The target is a rubrerythrin diiron-binding domain-containing protein from a Deltaproteobacteria bacterium, possibly one domain of a larger protein. Its binding site is made of several helices and neighbouring loops, where nonpolar side chains lie among charged and polar ones.

Target sequence: MKVGQAIEAAIGYETRVRDLYLEASRKATDDTGRRVLELLAEEEQGHLDFLEDLRKRWTDSAPPEQGVLPPAPKSHLPSAERVRKSVERLKELEVGKPAAERRGEIEILKRVLQAELETSSFYKKTVEQLDEDGRRLFEPFIDIEDGHVAIVQAQLDSLTGLGYWFDVQEFDLEAG

Starting design, a 76-residue minibinder: VPTADERRRRGVIDVYESARDQLARLEAALAEMGDDDDPERRAHIEGLIAFNRLLLFQLGEHYEEALAEEERARRQ

Structure prediction before any mutation:
């Protein structure tokens, strides 16, 4: 895999995830949940801004000097580890699965989660396939996207009952 | 016009304060429920309480940092 190909693929993944966060925010039924999703969309836009600038500057035969490249994006949201600790604390309170109706909110959040998992997998595989210079470009995204996965997973757990939703997502459900 | 960083910082503050206010209302609603109330409504309120507690725990340090950065910017 060439770095230029990785940049184009990353733009595709980040665009899809940003658009899904925006769609999810429009379907949110409470202000707090909407604001979280809007903040996640803003972080993905920051990723796109970085990748689009990198695409303009990158030539595989003559890559730009390291000091010319823009700084890697940062996250304003908690790390995956902090999110996981919070979820473990909530599981200690063990509340029965809500008798929640299936809503558009839950459906869109499942689509967001799947897209973030695919994005995280893409970055992990890409870092393994690139040389050291290419790895340095994409490695910072791994921890950020893992944090996003953890946040979306925790949000789903709060709406559907802790732990059960992801078990269902891993099964092929019978039609009907 | 705020920078992208300023927007995200304000976003963290807004999420945290929204979660704090909403948690207080949800806890009050739960405390007023009796045995005759709908168990599905109780479970829904309990789920929302958990969500807002998660946000407050997750964002506490980010919130404090965002407030400090706004204060520094205001002094300049």
């Amino acid at each position: 895999m060439k770095v230029g190909q990785a940049i184009e693929a990353a733009i595709g993944y980040e665009t899809r995830v940003r658009d899904l966060y925006l769609e999810a925010s429009r379907k949110a039924t409470d202000d707090t949940g909407r604001r979280v999703l809007e903040l996640l969309a803003e972080e993905e836009q920051g990723h796109l801004d970085f990748l689009e600038d990198l695409r303009k500057r990158w030539t595989d035969s003559a890559p730009p000097e390291q000091g010319v490249l823009p700084p890697a994006p940062k996250s304003h949201l908690p790390s995956a580890e902090r999110v996981r600790k919070s979820v473990e604390r909530l599981k200690e309170l063990e509340v029965g699965k809500p008798a929640a109706e299936r809503r558009g909110e839950i459906e869109i959040l499942k689509r967001v989660l799947q897209a973030e998992l695919e994005t995280s997998s893409f970055y992990k595989k890409t870092v393994e396939q690139l040389d050291e210079d290419g790895r340095r470009l994409f490695e910072p995204f791994i921890d950020i996207e893992d944090g996003h996965v953890a946040i979306v997973q925790a949000q789903l757990d709060s709406l559907t009952g802790l732990g059960y939703w992801f078990d269902v997502q891993e099964f092929d459900l019978e039609a009907g | 016009v705020p920078t992208a960083d300023e927007r995200r910082r304000r976003g963290v503050i807004d999420v945290y304060e929204s979660a704090r206010d909403q948690l207080a209302r949800l806890e009050a609603a739960l405390a007023e429920m009796g045995d005759d109330d709908d168990p599905e409504r109780r479970a829904h309120i309990e789920g929302l309480i958990a969500f807002n507690r998660l946000l407050l725990f997750q964002l506490g340090e980010h919130y404090e940092e965002a407030l400090a950065e706004e204060e520094r910017a205001r002094r300049q």

The binder meets the target with two helices. The first lies along the target's Thr32, Arg35, Glu42 and His76, while the second reaches Pro78, the helix from Arg82 to Leu90, and the region around Ser158. Every structure and binding effect described here is computed, and however believable, none has been measured. Each step makes changes to the template, the best design so far, and is compared with it.

Step 1. What do Phe51→Ile and Asn52→Met do in the binder's second helix?

Prediction: Binding diminishes greatly. In the template, Phe51 rests against the target's Gly33, Gln155 and Ser158, and Asn52 just reaches Thr32. The variant cannot be placed reliably on the target. Losing a broad ring or a small polar amide could each matter, but the pair does not separate them.

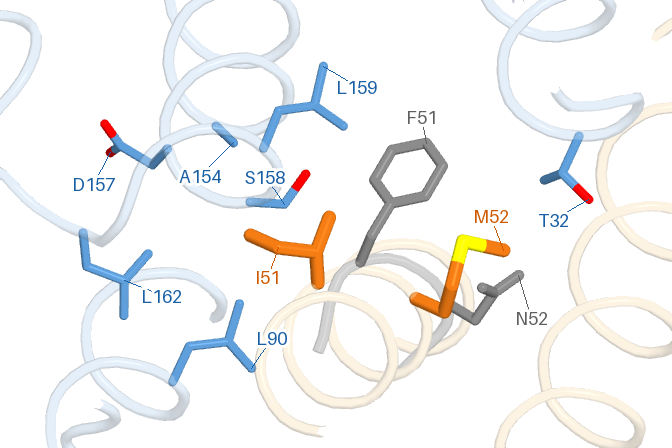
Phe51→Ile and Asn52→Met, laid onto the earlier pose near the target's Thr32, Ala154 and Ser158, with old side chains gray, new ones orange and target residues blue. Only one of the repeated predictions is pictured each time, with dashes for its possible hydrogen bonds; only those that persist from model to model count as bonds in the text.

Step 2. How does the second helix respond to Leu55→Phe and Glu61→Asp?

Prediction: The pair diminishes binding. Binder Leu55 sits against the target's Val36, and Glu61 forms a salt bridge with target Arg82. No dependable pose emerges for the variant. A ring might crowd Val36, or the shorter acid might fall short of Arg82.

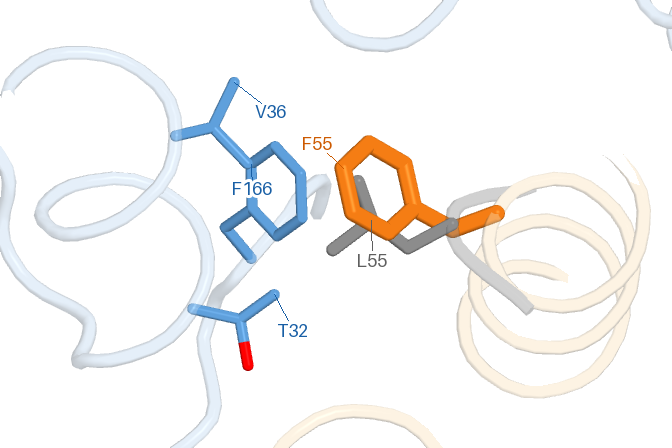
Leu55→Phe with the target's Thr32, Val36 and Phe166.

Step 3. What follows from Ala4→Glu and Gln22→Val in the first helix?

Prediction: A steep fall in binding. Binder Ala4 only grazes the target's Glu42, as Gln22 does Asp30 and Thr32, and the variant's position is uncertain. Such light contacts do little to explain the loss. Possibly the new acid repels Glu42, or valine suits the helix and its polar neighbours poorly.

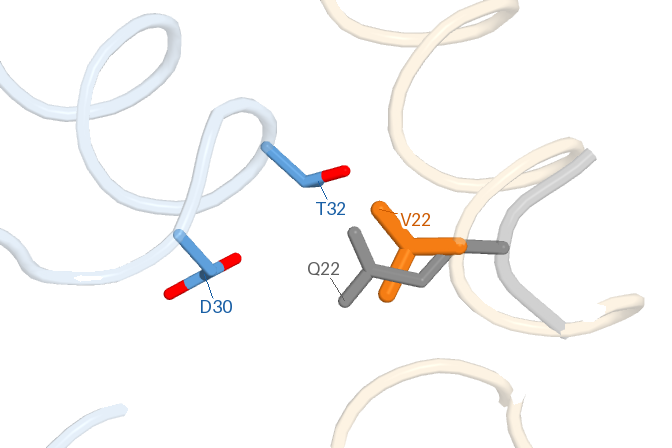
Gln22→Val, laid onto the earlier pose beside the target's Asp30 and Thr32.

Step 4. What is the effect of Glu46→Gln in the second helix?

Prediction: This change boosts binding. Binder Glu46 brushes the target's Val95, whereas glutamine makes no lasting contact, so the contacts do not explain the gain. Removing a negative charge at the edge of the site may help. Gln46 enters the template.

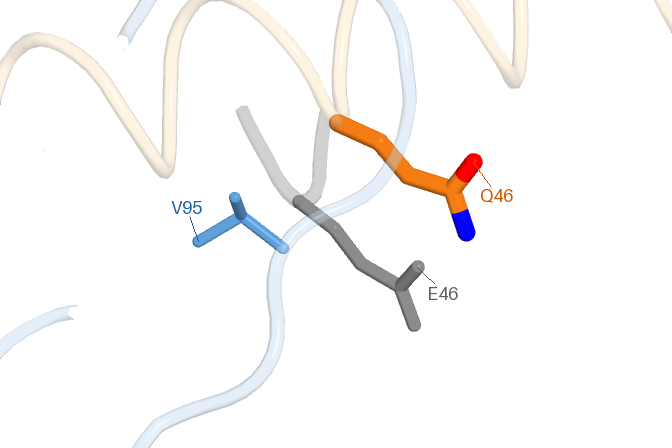
Glu46→Gln near the target's Val95.

Step 5. What happens with Asn52→Leu in the second helix?

Prediction: Binding is sharply diminished. In the current template, binder Asn52 hydrogen-bonds to the target's Thr32. Leucine is similar in size but has no polar group to make that bond, and the variant finds no reliable placement. This position appears to need a polar side chain, which also fits the methionine result in step 1.

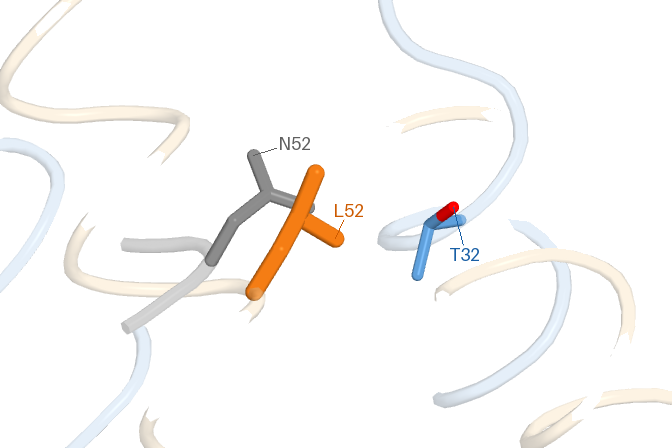
Asn52→Leu beside the target's Thr32.

Step 6. And Phe51→Gln, one position earlier?

Prediction: It diminishes binding. The binder's ring lies against the target's Gln155 and Ser158, which glutamine hardly reaches. Binder Ala50 gains contact with target Leu90, but Gln22 and Asn52 lose their hydrogen bonds to target Asp30 and Thr32, and binder His44 leaves target Arg102. The ring seems to seat the binder so that these other contacts can form.

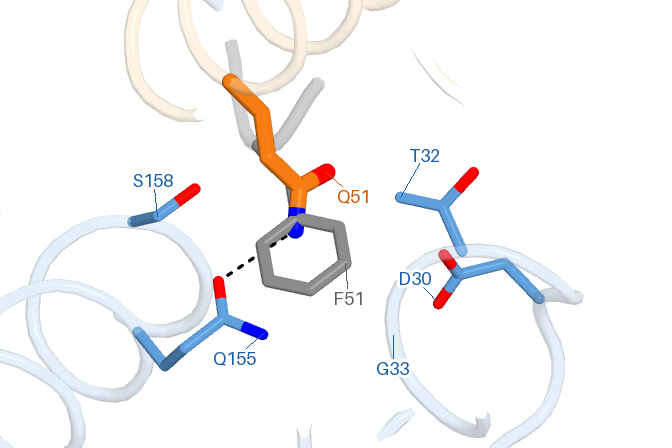
Phe51→Gln with the target's Gly33, Gln155 and Ser158.

Step 7. What comes of Arg7→Tyr in the first helix and His62→Thr in the second?

Prediction: Together they diminish binding. Binder Tyr7 still touches the target's Glu42 but cannot keep arginine's salt bridge. The short Thr62 only skims the target loop where histidine rested against Leu77 and Pro78. Binder Arg8 gains a hydrogen bond to the Glu42 backbone, while Val15 leaves target Val36 and Ser18 loses hydrogen bonds to target Asp31 and Thr32. Either change could be responsible.

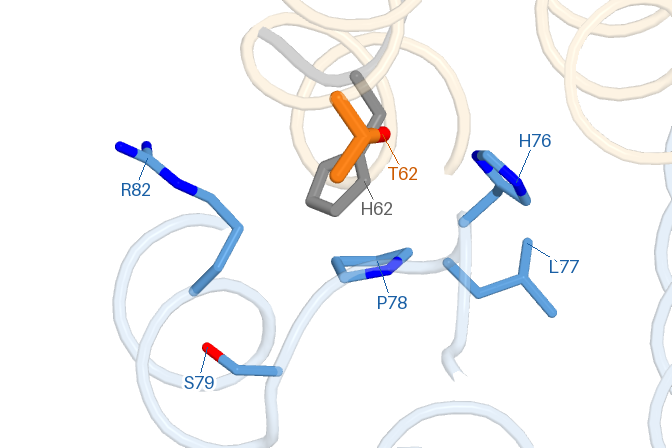
His62→Thr beside the target's His76, Leu77 and Pro78.

Step 8. How do Val12→Glu in the first helix and Phe51→His in the second fare?

Prediction: The loss of binding is large. In the template, Val12 contacts the target's His76 and Phe51 covers Gln155 and Ser158, but the variant has no trustworthy pose. Both changes put polar groups in place of nonpolar ones. Histidine's smaller ring may be a poor substitute for phenylalanine, though Glu12 could also be the cause.

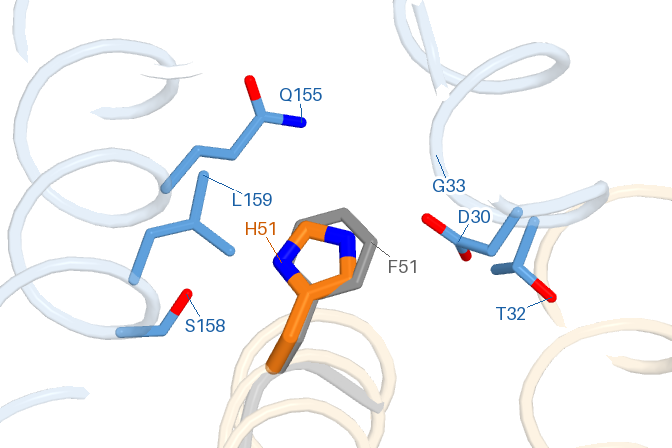
Phe51→His, laid onto the earlier pose near the target's Gly33, Gln155 and Ser158.

Step 9. What about Leu54→Phe and His62→Tyr, both in the second helix?

Prediction: They boost binding greatly. Binder Leu54 touches the target's Ser86, Val87, Leu90 and Ala154; phenylalanine keeps Ala154 and otherwise meets Val83, Trp165 and Gln169. Tyr62 retains histidine's contacts with target Leu77 and Pro78 and adds His76. Larger rings probably cover these largely nonpolar surfaces more fully, although their separate shares are unknown. Both join the template.

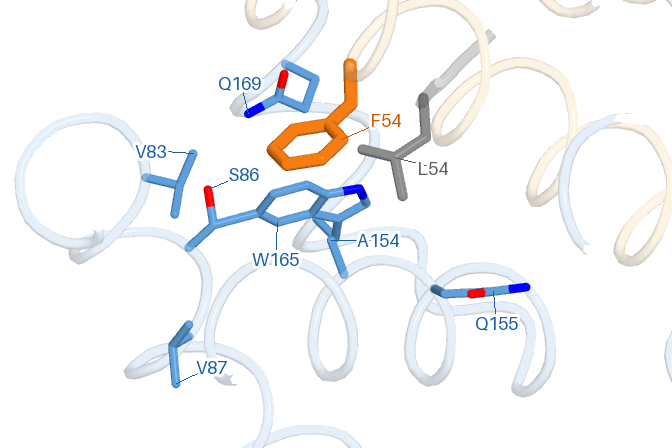
Leu54→Phe among the target's Val83, Ala154, Trp165 and Gln169.

Step 10. What results from Val15→Ala in the first helix and Glu61→Asn in the second?

Prediction: Binding diminishes severely. Binder Val15 nestles against the target's Arg35 and Val36, while Glu61 now only grazes Arg82. The variant cannot be positioned with confidence. Alanine may leave a gap where valine fitted, which seems the likelier cause, but neither change is tested alone.

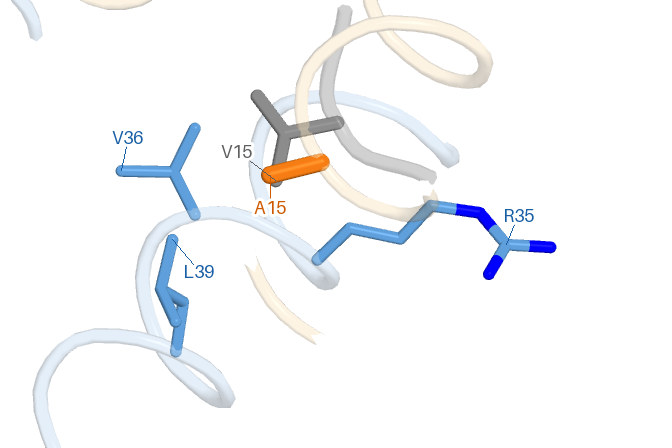
Val15→Ala near the target's Arg35, Val36 and Leu39.

Step 11. How does the binder take Arg9→Ser in the first helix and Glu61→Arg in the second?

Prediction: Binding stays about level. Serine, like the arginine before it, only brushes the target's His76. Arg61 gives up the faint contact with target Arg82, and binder Gln22 gains a hydrogen bond to target Thr32. Unless the effects cancel, an acid at position 61 is dispensable in this template, which stays as it is.

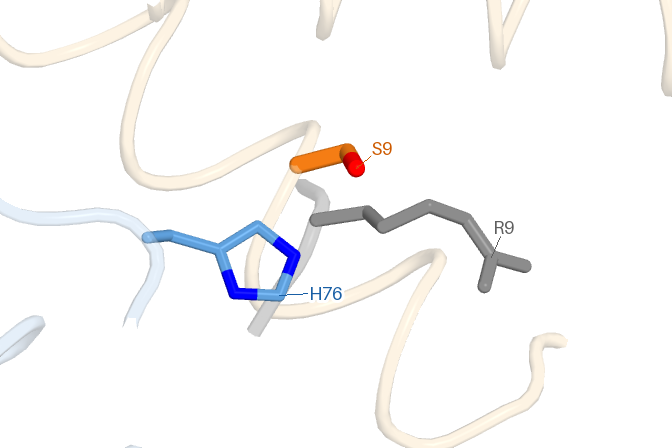
Arg9→Ser near the target's His76.

Step 12. What does Asp14→Glu do in the first helix?

Prediction: It leaves binding essentially unchanged. Binder Asp14 hardly reaches the target's Arg35 in this template, and the longer glutamate forms a salt bridge with it. The new bridge may gain little because water competes for both charges. The template keeps Asp14.

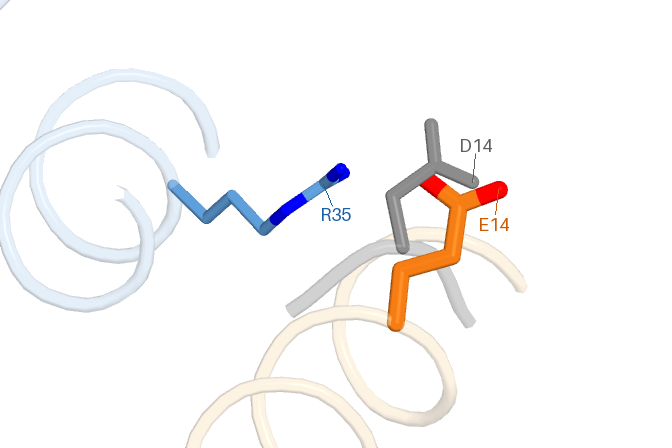
Asp14→Glu beside the target's Arg35.

Step 13. And Glu40→Ile with Phe57→Gln, in the second helix?

Prediction: There is no appreciable change in binding. Binder position 40 trades glancing contacts with the target's Lys97 and Ala99 for one with Arg102. Phe57 has a backbone-mediated hydrogen bond with target Arg82, whereas Gln57 merely skims Ser86. Neither side chain seems central here, and neither change is kept.

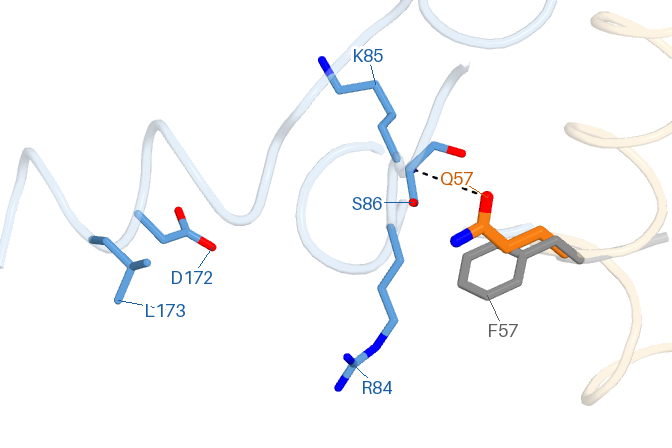
Phe57→Gln near the target's Lys85 and Ser86.

Step 14. What is the effect of Ala50→Tyr and Gln58→Thr in the second helix?

Prediction: The pair boosts binding. Binder Ala50 scarcely reaches the target's Trp165 and Phe166, while tyrosine lies against Leu90, Val95, Ser158 and Leu162. Thr58 gives up glutamine's hydrogen bonds to target Arg82, keeps Val83, touches Pro78 and hydrogen-bonds to Ser86. The binder shifts, bringing its Phe54 against target Val87 and Leu90. Fuller nonpolar contact plausibly explains the gain, though neither change can be credited alone. Both pass into the template.

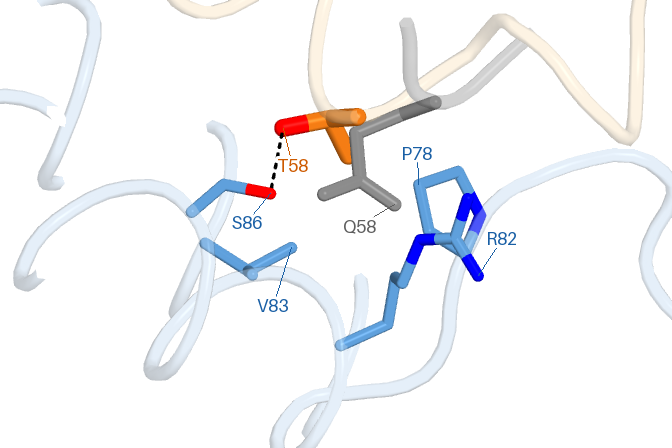
Gln58→Thr with the target's Pro78, Arg82, Val83 and Ser86.

Step 15. What happens with Val12→Thr and Val15→Glu in the first helix?

Prediction: Binding is heavily diminished. Binder Thr12 has a looser contact with the target's His76 than valine has. Glu15 forms a salt bridge with target Arg35 but loses Val36. Binder Phe51 and Asn52 gain contact with target Gly33 and Thr32, yet Arg7 loses its bridge to target Glu42 and Arg8 leaves Leu39 and Glu42. The added polarity appears to unseat the first helix, and the new bridge does not compensate.

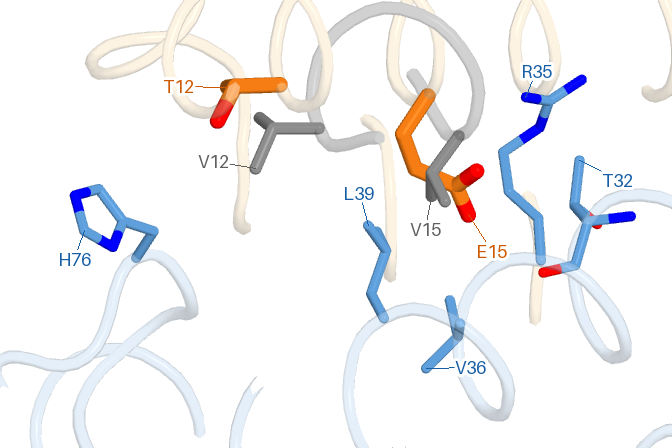
Val15→Glu and Val12→Thr with the target's Arg35, Val36, Leu39 and His76.

The best design is the template from step 14, carrying Glu46→Gln, Ala50→Tyr, Leu54→Phe, Gln58→Thr and His62→Tyr. It is predicted to bind far better than the starting design, with a confidently modelled interface.

Final sequence: VPTADERRRRGVIDVYESARDQLARLEAALAEMGDDDDPERRAHIQGLIYFNRFLLFTLGEYYEEALAEEERARRQ

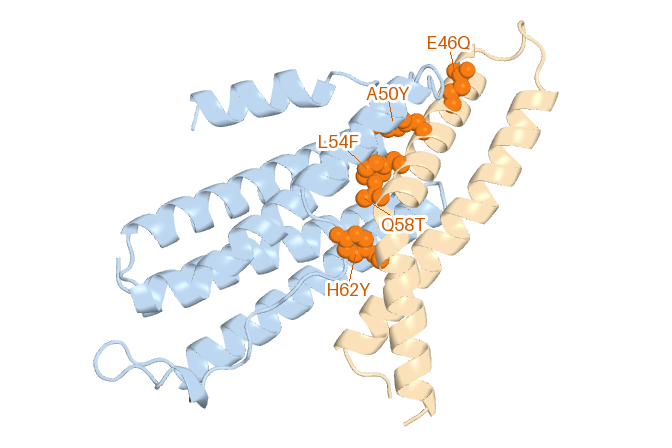
The final complex, with the target pale blue, the binder pale orange and side chains that differ from the start as orange spheres.

For this target, the predictions favor aromatic side chains along the binder's second helix: Tyr50 against the target's Leu90, Val95 and Leu162, Phe51 against Gln155 and Ser158, Phe54 against Val83, Val87 and Ala154, and Tyr62 along the loop from His76 to Pro78. Between them, Leu55 covers target Val36, Asn52 and Thr58 offer short polar side chains to target Thr32 and Ser86, and position 46 does better with glutamine than glutamate. On the first helix, they favor nonpolar Val12 and Val15 against the target's His76 and Val36, with Arg7 paired to target Glu42.

The clearest things to avoid are a nonpolar side chain at position 52 and loss of the ring at 51. Paired changes also caution against polar residues at 12 and 15, shrinking 15 or 62, and enlarging 55. Binder positions 9, 14, 40 and 57 look more tolerant, and adding a salt bridge to the target's Arg35 brings no predicted gain.